The surface that this nanobody covers on the transcriptional repressor NrdR is built from helices and their adjoining loops. The helices present a patch of valine, isoleucine and phenylalanine side chains, with lysines, arginines and a short acidic loop nearby.

Target sequence: MKKKLRRGMLKALEKRPVNSDDIEMSISHIKSQLRATGEREVSASMVGNLVMEALKKLDKVAYIRFASVYRSFEDIREFGEEIAKLQD

Starting nanobody sequence: QVQLVESGGGLVQPGGSLRLSCAASGFSIIIALMTWVRQAPGKGPEWIADILGGIITYRDDSTKGRFTISRDNAKNTLYLQMTSLKPEDTALYYCTAEILLFRIYLGGDEYRGPGTQVTVSS

This is the structural model for those sequences.
Amino acid sequence: MKKKLRRGMLKALEKRPVNSDDIEMSISHIKSQLRATGEREVSASMVGNLVMEALKKLDKVAYIRFASVYRSFEDIREFGEEIAKLQD
Amino acid sequence: QVQLVESGGGLVQPGGSLRLSCAASGFSIIIALMTWVRQAPGKGPEWIADILGGIITYRDDSTKGRFTISRDNAKNTLYLQMTSLKPEDTALYYCTAEILLFRIYLGGDEYRGPGTQVTVSS
């Protein structure tokens, strides 16, 4: 597993009201999900999707921070669609 | 050019009310995390509230019953409605913007205004 998982999670959650225990539990859960696939190598897109799912549960702002970089939002419509997901 | 300009501060008696404005230019507040922060002399910054995409995403417990963050997209302006003001609310109040569209990396551009002073004193 790449060291980027922890770094990306922590950077997205910078200055957000989420305690370190919840962050560490989410990281452990993602690692467990990756091991369950049985893949020797996992794609960056698979890791990125799991991180986005975890961040959405942890903090809405962290989710949008990560999604904006990971999906490279270049259109206000795409941004609006992601925001709409947080309201549902 | 990104600019944030706060206004609406001043001297007010305890129990009074103020509405602060943060006028944004050079970007649309719709695509940004907009935040109110205050800082008293000799103290660290206190995050009061933030709003993203019309969703209030954080409110500090100590002020959330008295302070309300909102925005007006047509005026591209962020607001902080303050009521039941106390001497301990005395601080420089400023807004920040973190633009969340067209980002290259995490920890991208964050902008801060010069602030507006709020002084609560009898």

Residues are numbered sequentially along each chain, not by an antibody scheme. In the starting design, the binder's I31 and L33 in CDR1, L52 and I55 in CDR2, and L100 and L101 in CDR3 cover a hydrophobic surface that includes target V61, I64, I76, F79, I83 and L86. Binder D50 and E98 form salt bridges with target R16 and R65, respectively.

All structures here are computer models, and every effect on binding is an estimate that no experiment has checked. Each mutant is made from, and compared with, the best design so far, called the reference.

## Mutant 1: L52W

With L52W in CDR2, the nanobody is far less likely to bind, by the model. The leucine nestles against target V61, I64 and I83, whereas the tryptophan mutant cannot be placed reliably on the target. A rigid double ring is probably too large for the space among these helical side chains. The starting design remains the reference.

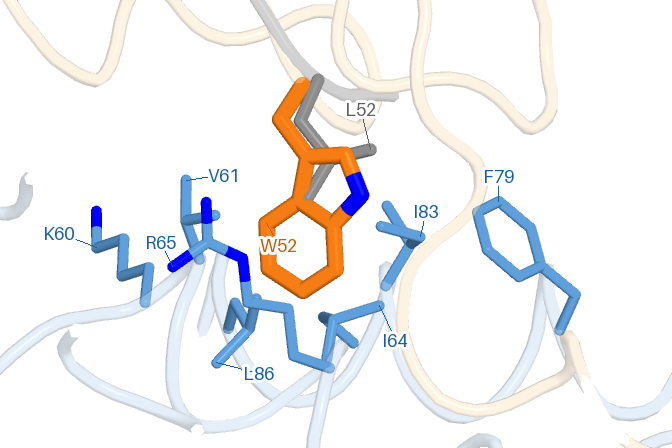
L52W is overlaid on the reference pose near target V61, I64 and I83, with the old side chain gray, the new one orange and target residues blue. Here and below, any dashes link polar atoms that lie close in one sampled model; some don't hold up in repeat predictions, and the text doesn't count them.

## Mutant 2: L52V

L52V is expected to give a weaker binder. The leucine's contacts with target V61, I64 and I83 give way to an uncertain binding arrangement. Valine is still hydrophobic, but it is shorter and branches next to the backbone, so it may fail to reach across the patch. The predicted penalty is milder than for tryptophan, and L52 stays.

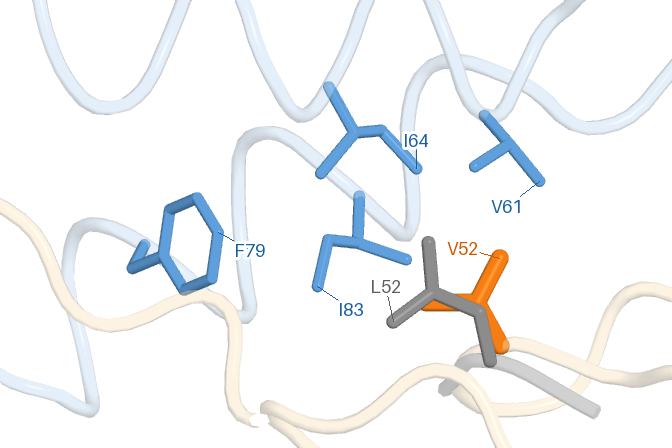
L52V is shown beside target V61, I64, F79 and I83.

## Mutant 3: L33V and I55D

Combining L33V in CDR1 with I55D in CDR2 yields what is expected to be a much weaker binder. In the reference, L33 rests on target V61 and I55 on target L86 and Q87; for the mutant, no dependable complex emerges. One mutation shortens a hydrophobic side chain and the other puts a charge beside a target leucine. Either could be responsible, and neither is kept.

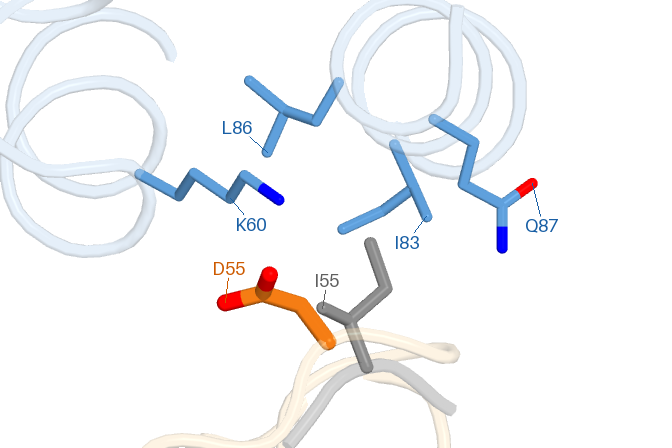
I55D is overlaid on the reference pose beside target K60, I83, L86 and Q87.

## Mutant 4: L52Y

The model rates L52Y as far less likely to bind. It finds no convincing arrangement to replace the fit of leucine against target V61, I64 and I83. Taken with tryptophan and valine, tyrosine suggests a site that selects for size and shape, where a bulky ring costs more than a short chain. The reference is unchanged.

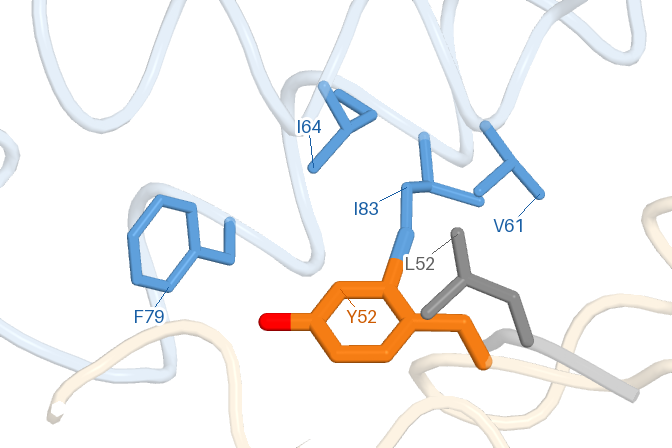
L52Y is shown with target V61, I64, F79 and I83.

## Mutant 5: I31W and L106Y

A nanobody carrying I31W in CDR1 and L106Y in CDR3 is about as likely to bind as the reference, by the model. W31 lies against target I76 and F79, just as isoleucine does. Y106 retains the leucine's contacts with target K11, F66 and V69 but gives up G8 and R65.

Both sites appear to have room for a ring, although a gain at one could mask a loss at the other. The pair is not carried forward.

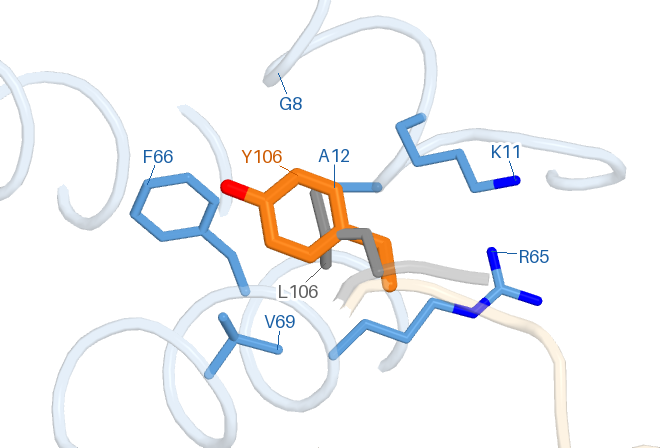
L106Y is shown among target G8, K11, R65, F66 and V69.

## Mutant 6: T57W

T57W, in CDR2, is expected to make a far weaker binder. T57 makes a backbone hydrogen bond with target R16 and leans on V61, but with tryptophan there the nanobody's position becomes uncertain. The likely difficulty is bulk: a backbone hydrogen bond requires a close approach, which a large ring could prevent. Threonine is retained.

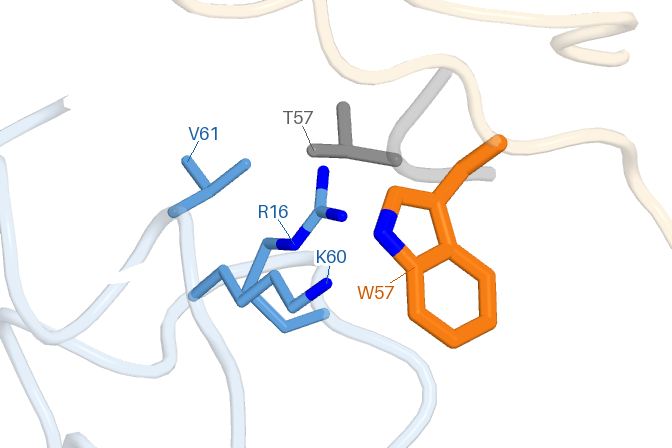
T57W is overlaid on the reference pose near target R16, K60 and V61.

## Mutant 7: L33D

By the model, L33D leaves the nanobody much less likely to bind. This CDR1 leucine covers target V61, and the aspartate mutant has no well-defined placement. A carboxylate is costly to remove from water and receives no compensating hydrogen bond from a valine side chain, which plausibly accounts for the result. The mutation is dropped.

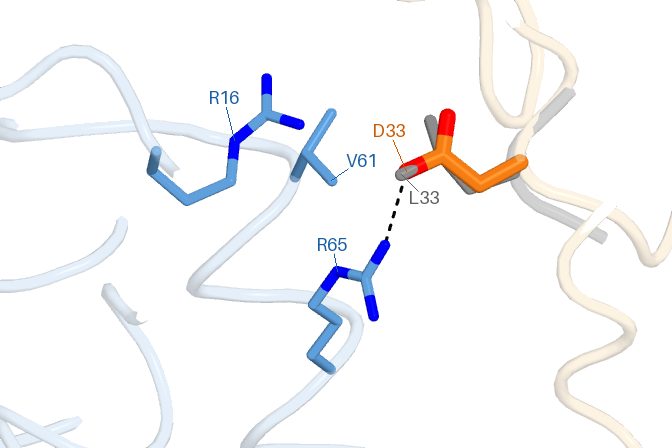
L33D is shown near target R16, V61 and R65.

## Mutant 8: D50E

A much weaker binder is expected from D50E in CDR2. The aspartate forms a salt bridge with target R16, while the glutamate mutant yields no trustworthy complex. Since the charge is the same, geometry is the probable cause: an extra methylene may push the carboxylate past the arginine or crowd its neighbors. D50 stays.

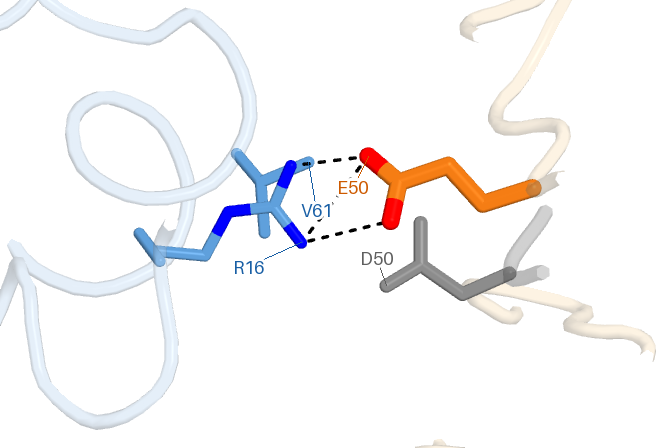
D50E is shown with target R16 and V61.

## Mutant 9: L33M

The L33M mutant is less likely to bind, by the model. Whether methionine preserves the leucine's contact with target V61 is unclear, because the complex is poorly defined. Its hydrophobic character may explain why it fares better than aspartate, while its flexible, unbranched chain may fit less snugly than leucine. The starting design is still the reference.

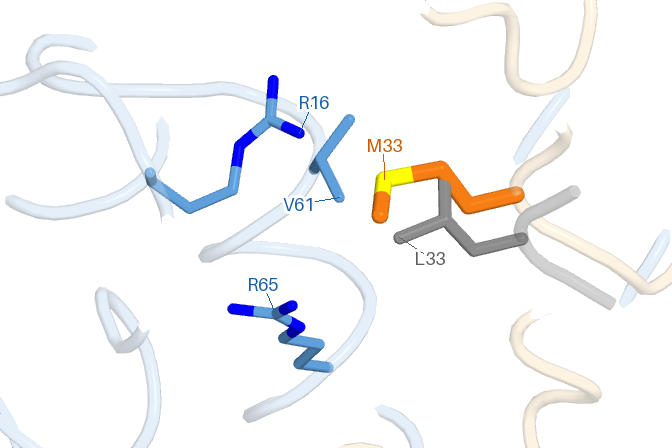
L33M is shown beside target R16, V61 and R65.

## Mutant 10: I31T

With I31T in CDR1, the nanobody is expected to be a far stronger binder. Isoleucine touches both I76 and F79 of the target, and threonine keeps only I76. New contacts appear elsewhere, however: binder I30 meets target I76, binder I55 reaches target I83, and binder T57 gains a hydrogen bond to target R16.

A smaller, more polar residue may let CDR1 and CDR2 settle more closely, trading a local contact for a better overall fit. This mutant becomes the reference.

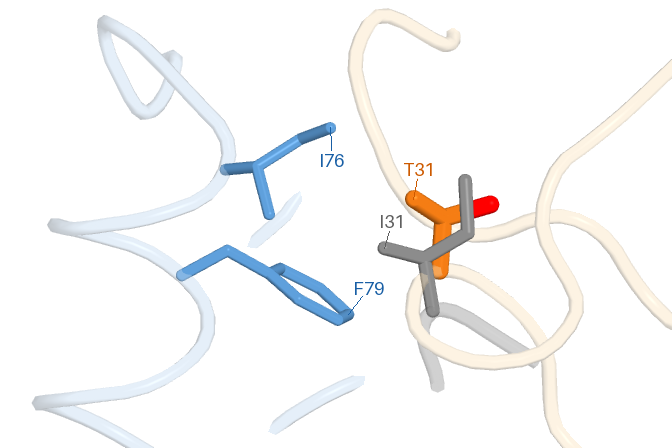
I31T is shown next to target I76 and F79.

## Mutant 11: G107P

G107P in CDR3 makes binding less likely, by the model. Glycine and proline both only graze target K11, so the contacts do not explain the difference. Proline may restrict a backbone shape that the loop needs. The reference keeps G107.

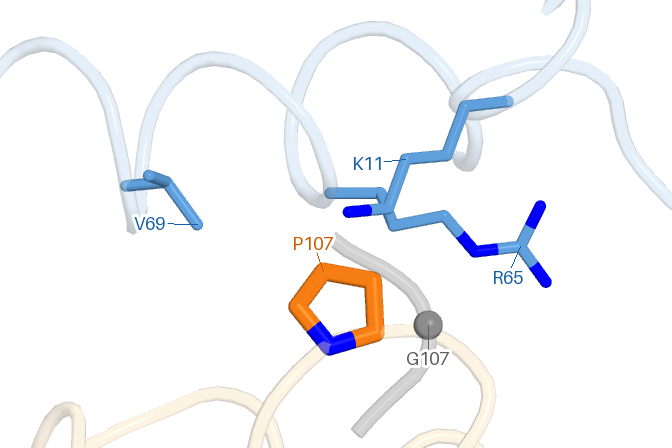
G107P is shown with target K11, R65 and V69.

## Mutant 12: G54S and L100I

Together, G54S in CDR2 and L100I in CDR3 are expected to produce a stronger binder. G54 has a backbone hydrogen bond to target Q87, whereas S54 merely brushes I83, A84 and Q87. I100 preserves the leucine's contacts with target R65 and F79 and its backbone hydrogen bond to S68, and adds I64.

Elsewhere, binder W47 parts from target K15 and binder L101 from target D75. Binder R103 loses a hydrogen bond to the backbone of target R65 and now sits near that residue's positive charge. Fuller coverage of the hydrophobic patch could outweigh these losses, but neither mutation is tested alone. Both enter the reference, alongside I31T.

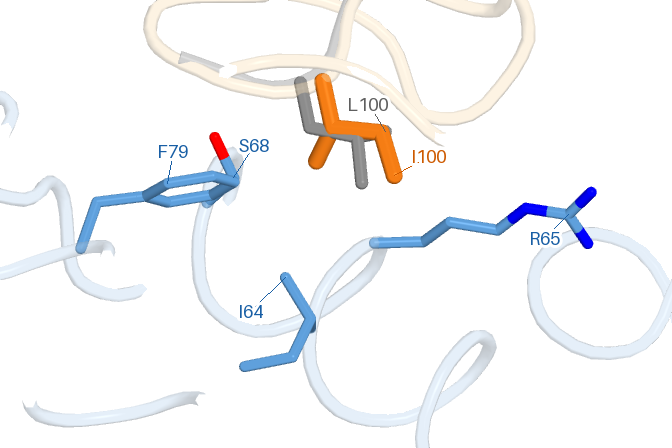
L100I is shown against target I64, R65, S68 and F79.

## Mutant 13: R103M

The CDR3 mutation R103M leaves the nanobody far less likely to bind, by the model. The arginine lies against target V69, close to the like charge of R65, while methionine makes no lasting contact with the target. Binder I100 also loses its backbone hydrogen bond to target S68, and binder L106 comes away from target G8 and K11.

These wider losses suggest that arginine helps hold CDR3 in shape, a role that may outweigh any repulsion. R103 is retained.

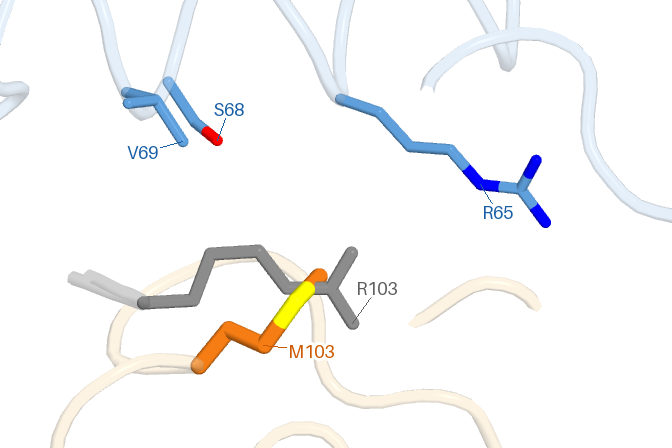
R103M is shown near target R65, S68 and V69.

## Mutant 14: F102G

F102G, also in CDR3, makes the nanobody more likely to bind, by the model. In the reference, the phenylalanine rests on target D75; glycine only skims S68 and F73. Binder L101 regains its contact with target D75, while binder R103 loses target V69.

An aromatic ring is an indifferent partner for an acidic loop, and removing it may free the backbone to seat L101 better. F102G joins the reference.

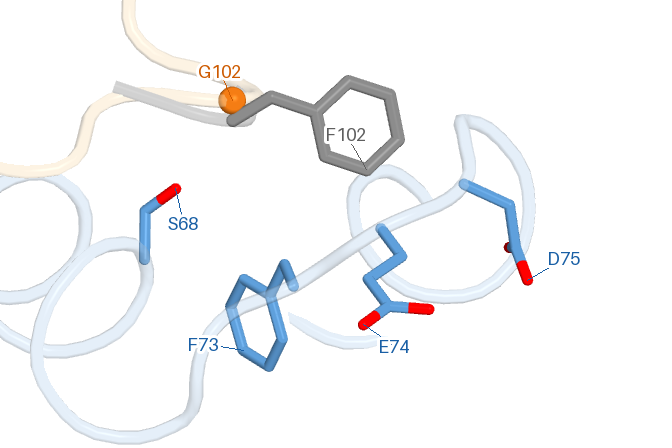
F102G is shown beside target S68, F73, E74 and D75.

## Mutant 15: L52W and I100Q

Pairing L52W with I100Q is expected to give a far weaker binder. In the reference, L52 covers target V61, I64 and I83, and I100 covers I64, R65 and F79 while its backbone bonds to S68. The double mutant cannot be positioned with any certainty. Given mutant 1, L52W could account for this by itself, so the effect of glutamine remains unknown. Neither mutation is kept.

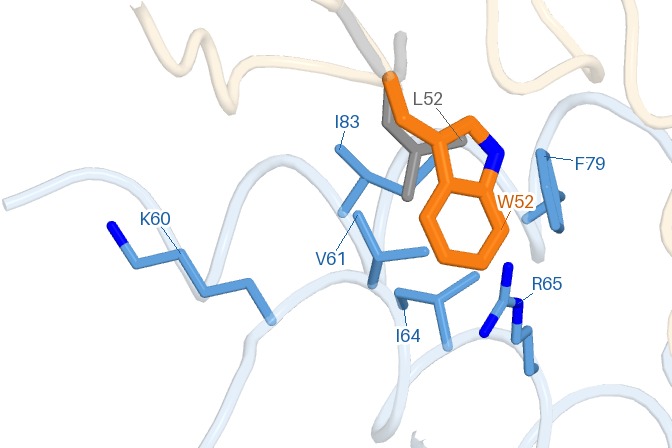
L52W is overlaid on the reference pose among target V61, I64, F79 and I83.

## Mutant 16: I100R

By the model, the I100R mutant is much less likely to bind. Arginine sustains none of the isoleucine's contacts with target I64, R65, S68 and F79. The nanobody shifts on the surface, and its L101 loses target F73, D75 and I76. A long, positive side chain probably cannot settle on a hydrophobic site flanked by target R65, and it seems to take the neighboring residue away with it. I100 stays.

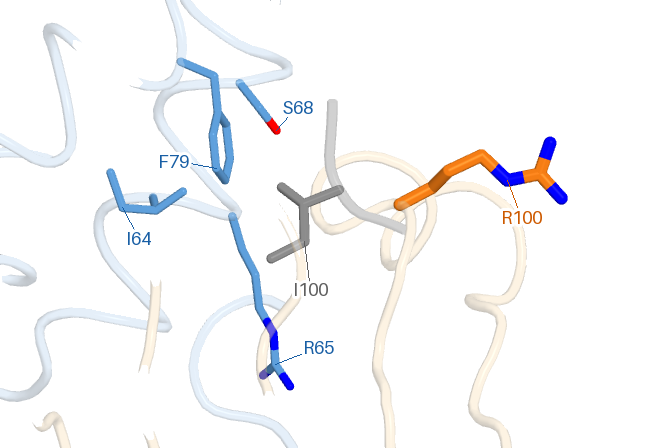
I100R is shown with target I64, R65, S68 and F79.

## Mutant 17: I104G

A weaker binder is expected from I104G in CDR3. Isoleucine has only a glancing contact with target V69, and glycine has equally light ones with S68 and V69. The larger changes are nearby: binder Y105 gains contacts with target K11 and E14, including a hydrogen bond to E14, while binder L106 loses target G8 and R65. Binder R103 also moves away from the charge of target R65.

The isoleucine may therefore act mainly by shaping the loop, and the reference keeps it.

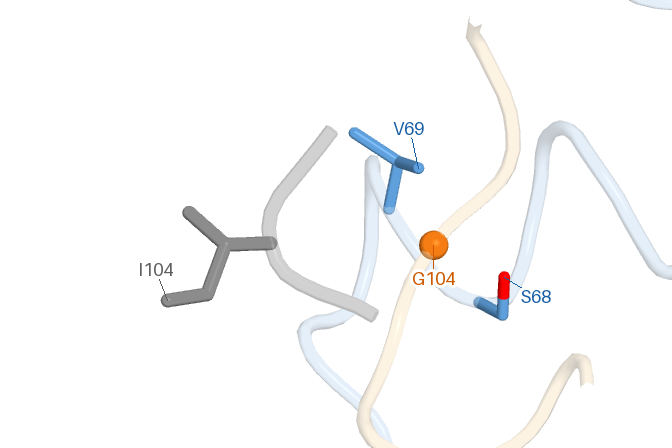
I104G is shown near target S68 and V69, with the reference overlaid on the mutant's pose.

## Mutant 18: L106Q

With L106Q, the nanobody is less likely to bind, by the model. Leucine spans target G8, K11, R65 and F66, whereas glutamine scarcely reaches K11. Binder Y105 moves onto target K11 and R65, and binder R103 leaves the vicinity of R65, but these changes apparently do not compensate. A polar amide seems poorly suited to a site formed by a phenyl ring and the hydrocarbon stems of basic residues. L106 is retained.

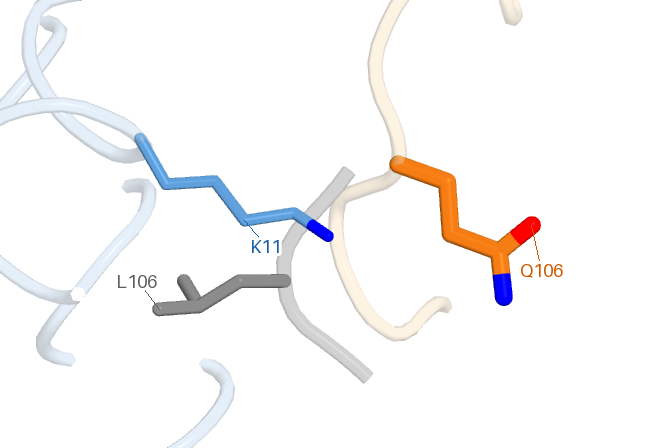
L106Q is shown beside target K11, with the reference overlaid on the mutant's pose.

## The resulting design

The best design of the series is mutant 14, which carries I31T, G54S, L100I and F102G. It is expected to be a far stronger binder than the starting nanobody, and its interface is modeled with confidence.

Final sequence: QVQLVESGGGLVQPGGSLRLSCAASGFSIITALMTWVRQAPGKGPEWIADILGSIITYRDDSTKGRFTISRDNAKNTLYLQMTSLKPEDTALYYCTAEIILGRIYLGGDEYRGPGTQVTVSS

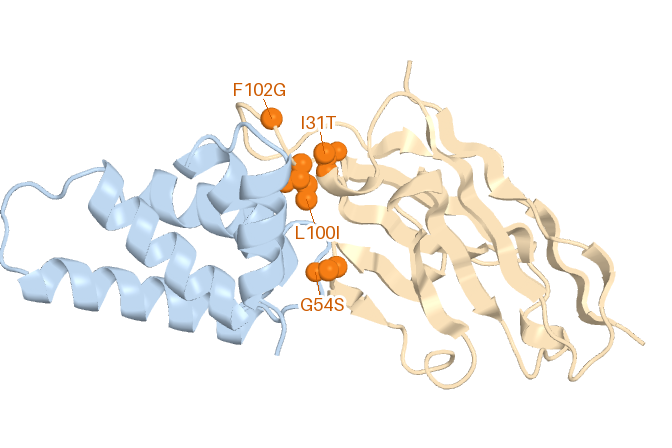
The whole final complex is shown with the target pale blue, the binder pale orange and the side chains that differ from the start as orange spheres.

## What NrdR asks of a binder

The predictions favor medium-sized aliphatic side chains over the target's hydrophobic helices. Binder L33 covers target V61, L52 fits among V61, I64 and I83, and I100 lies on I64 and F79. Binder I55, L101 and L106 extend this coverage toward target L86, I76 and F66, respectively. At binder position 31, beside target I76, the smaller threonine is preferred to isoleucine.

Around this core, the favored design pairs binder D50 and T57 with target R16, where even glutamate is a poor substitute for the aspartate. Binder E98 and E110 form salt bridges with target R65 and K15, although no mutant tests them. In CDR3, the models prefer glycine at 102 and 107, arginine at 103 and isoleucine at 104, probably for the loop shape they allow. Binder S54 is supported only in combination with I100.

The predictions argue against large rings at binder positions 52 and 57, a shorter chain at 52, methionine at 33, aspartate at 33 or arginine at 100, and glutamine at 106. They also advise caution in replacing a CDR3 residue just because it makes little contact or sits near a like charge, since the placement of its neighbors may depend on it.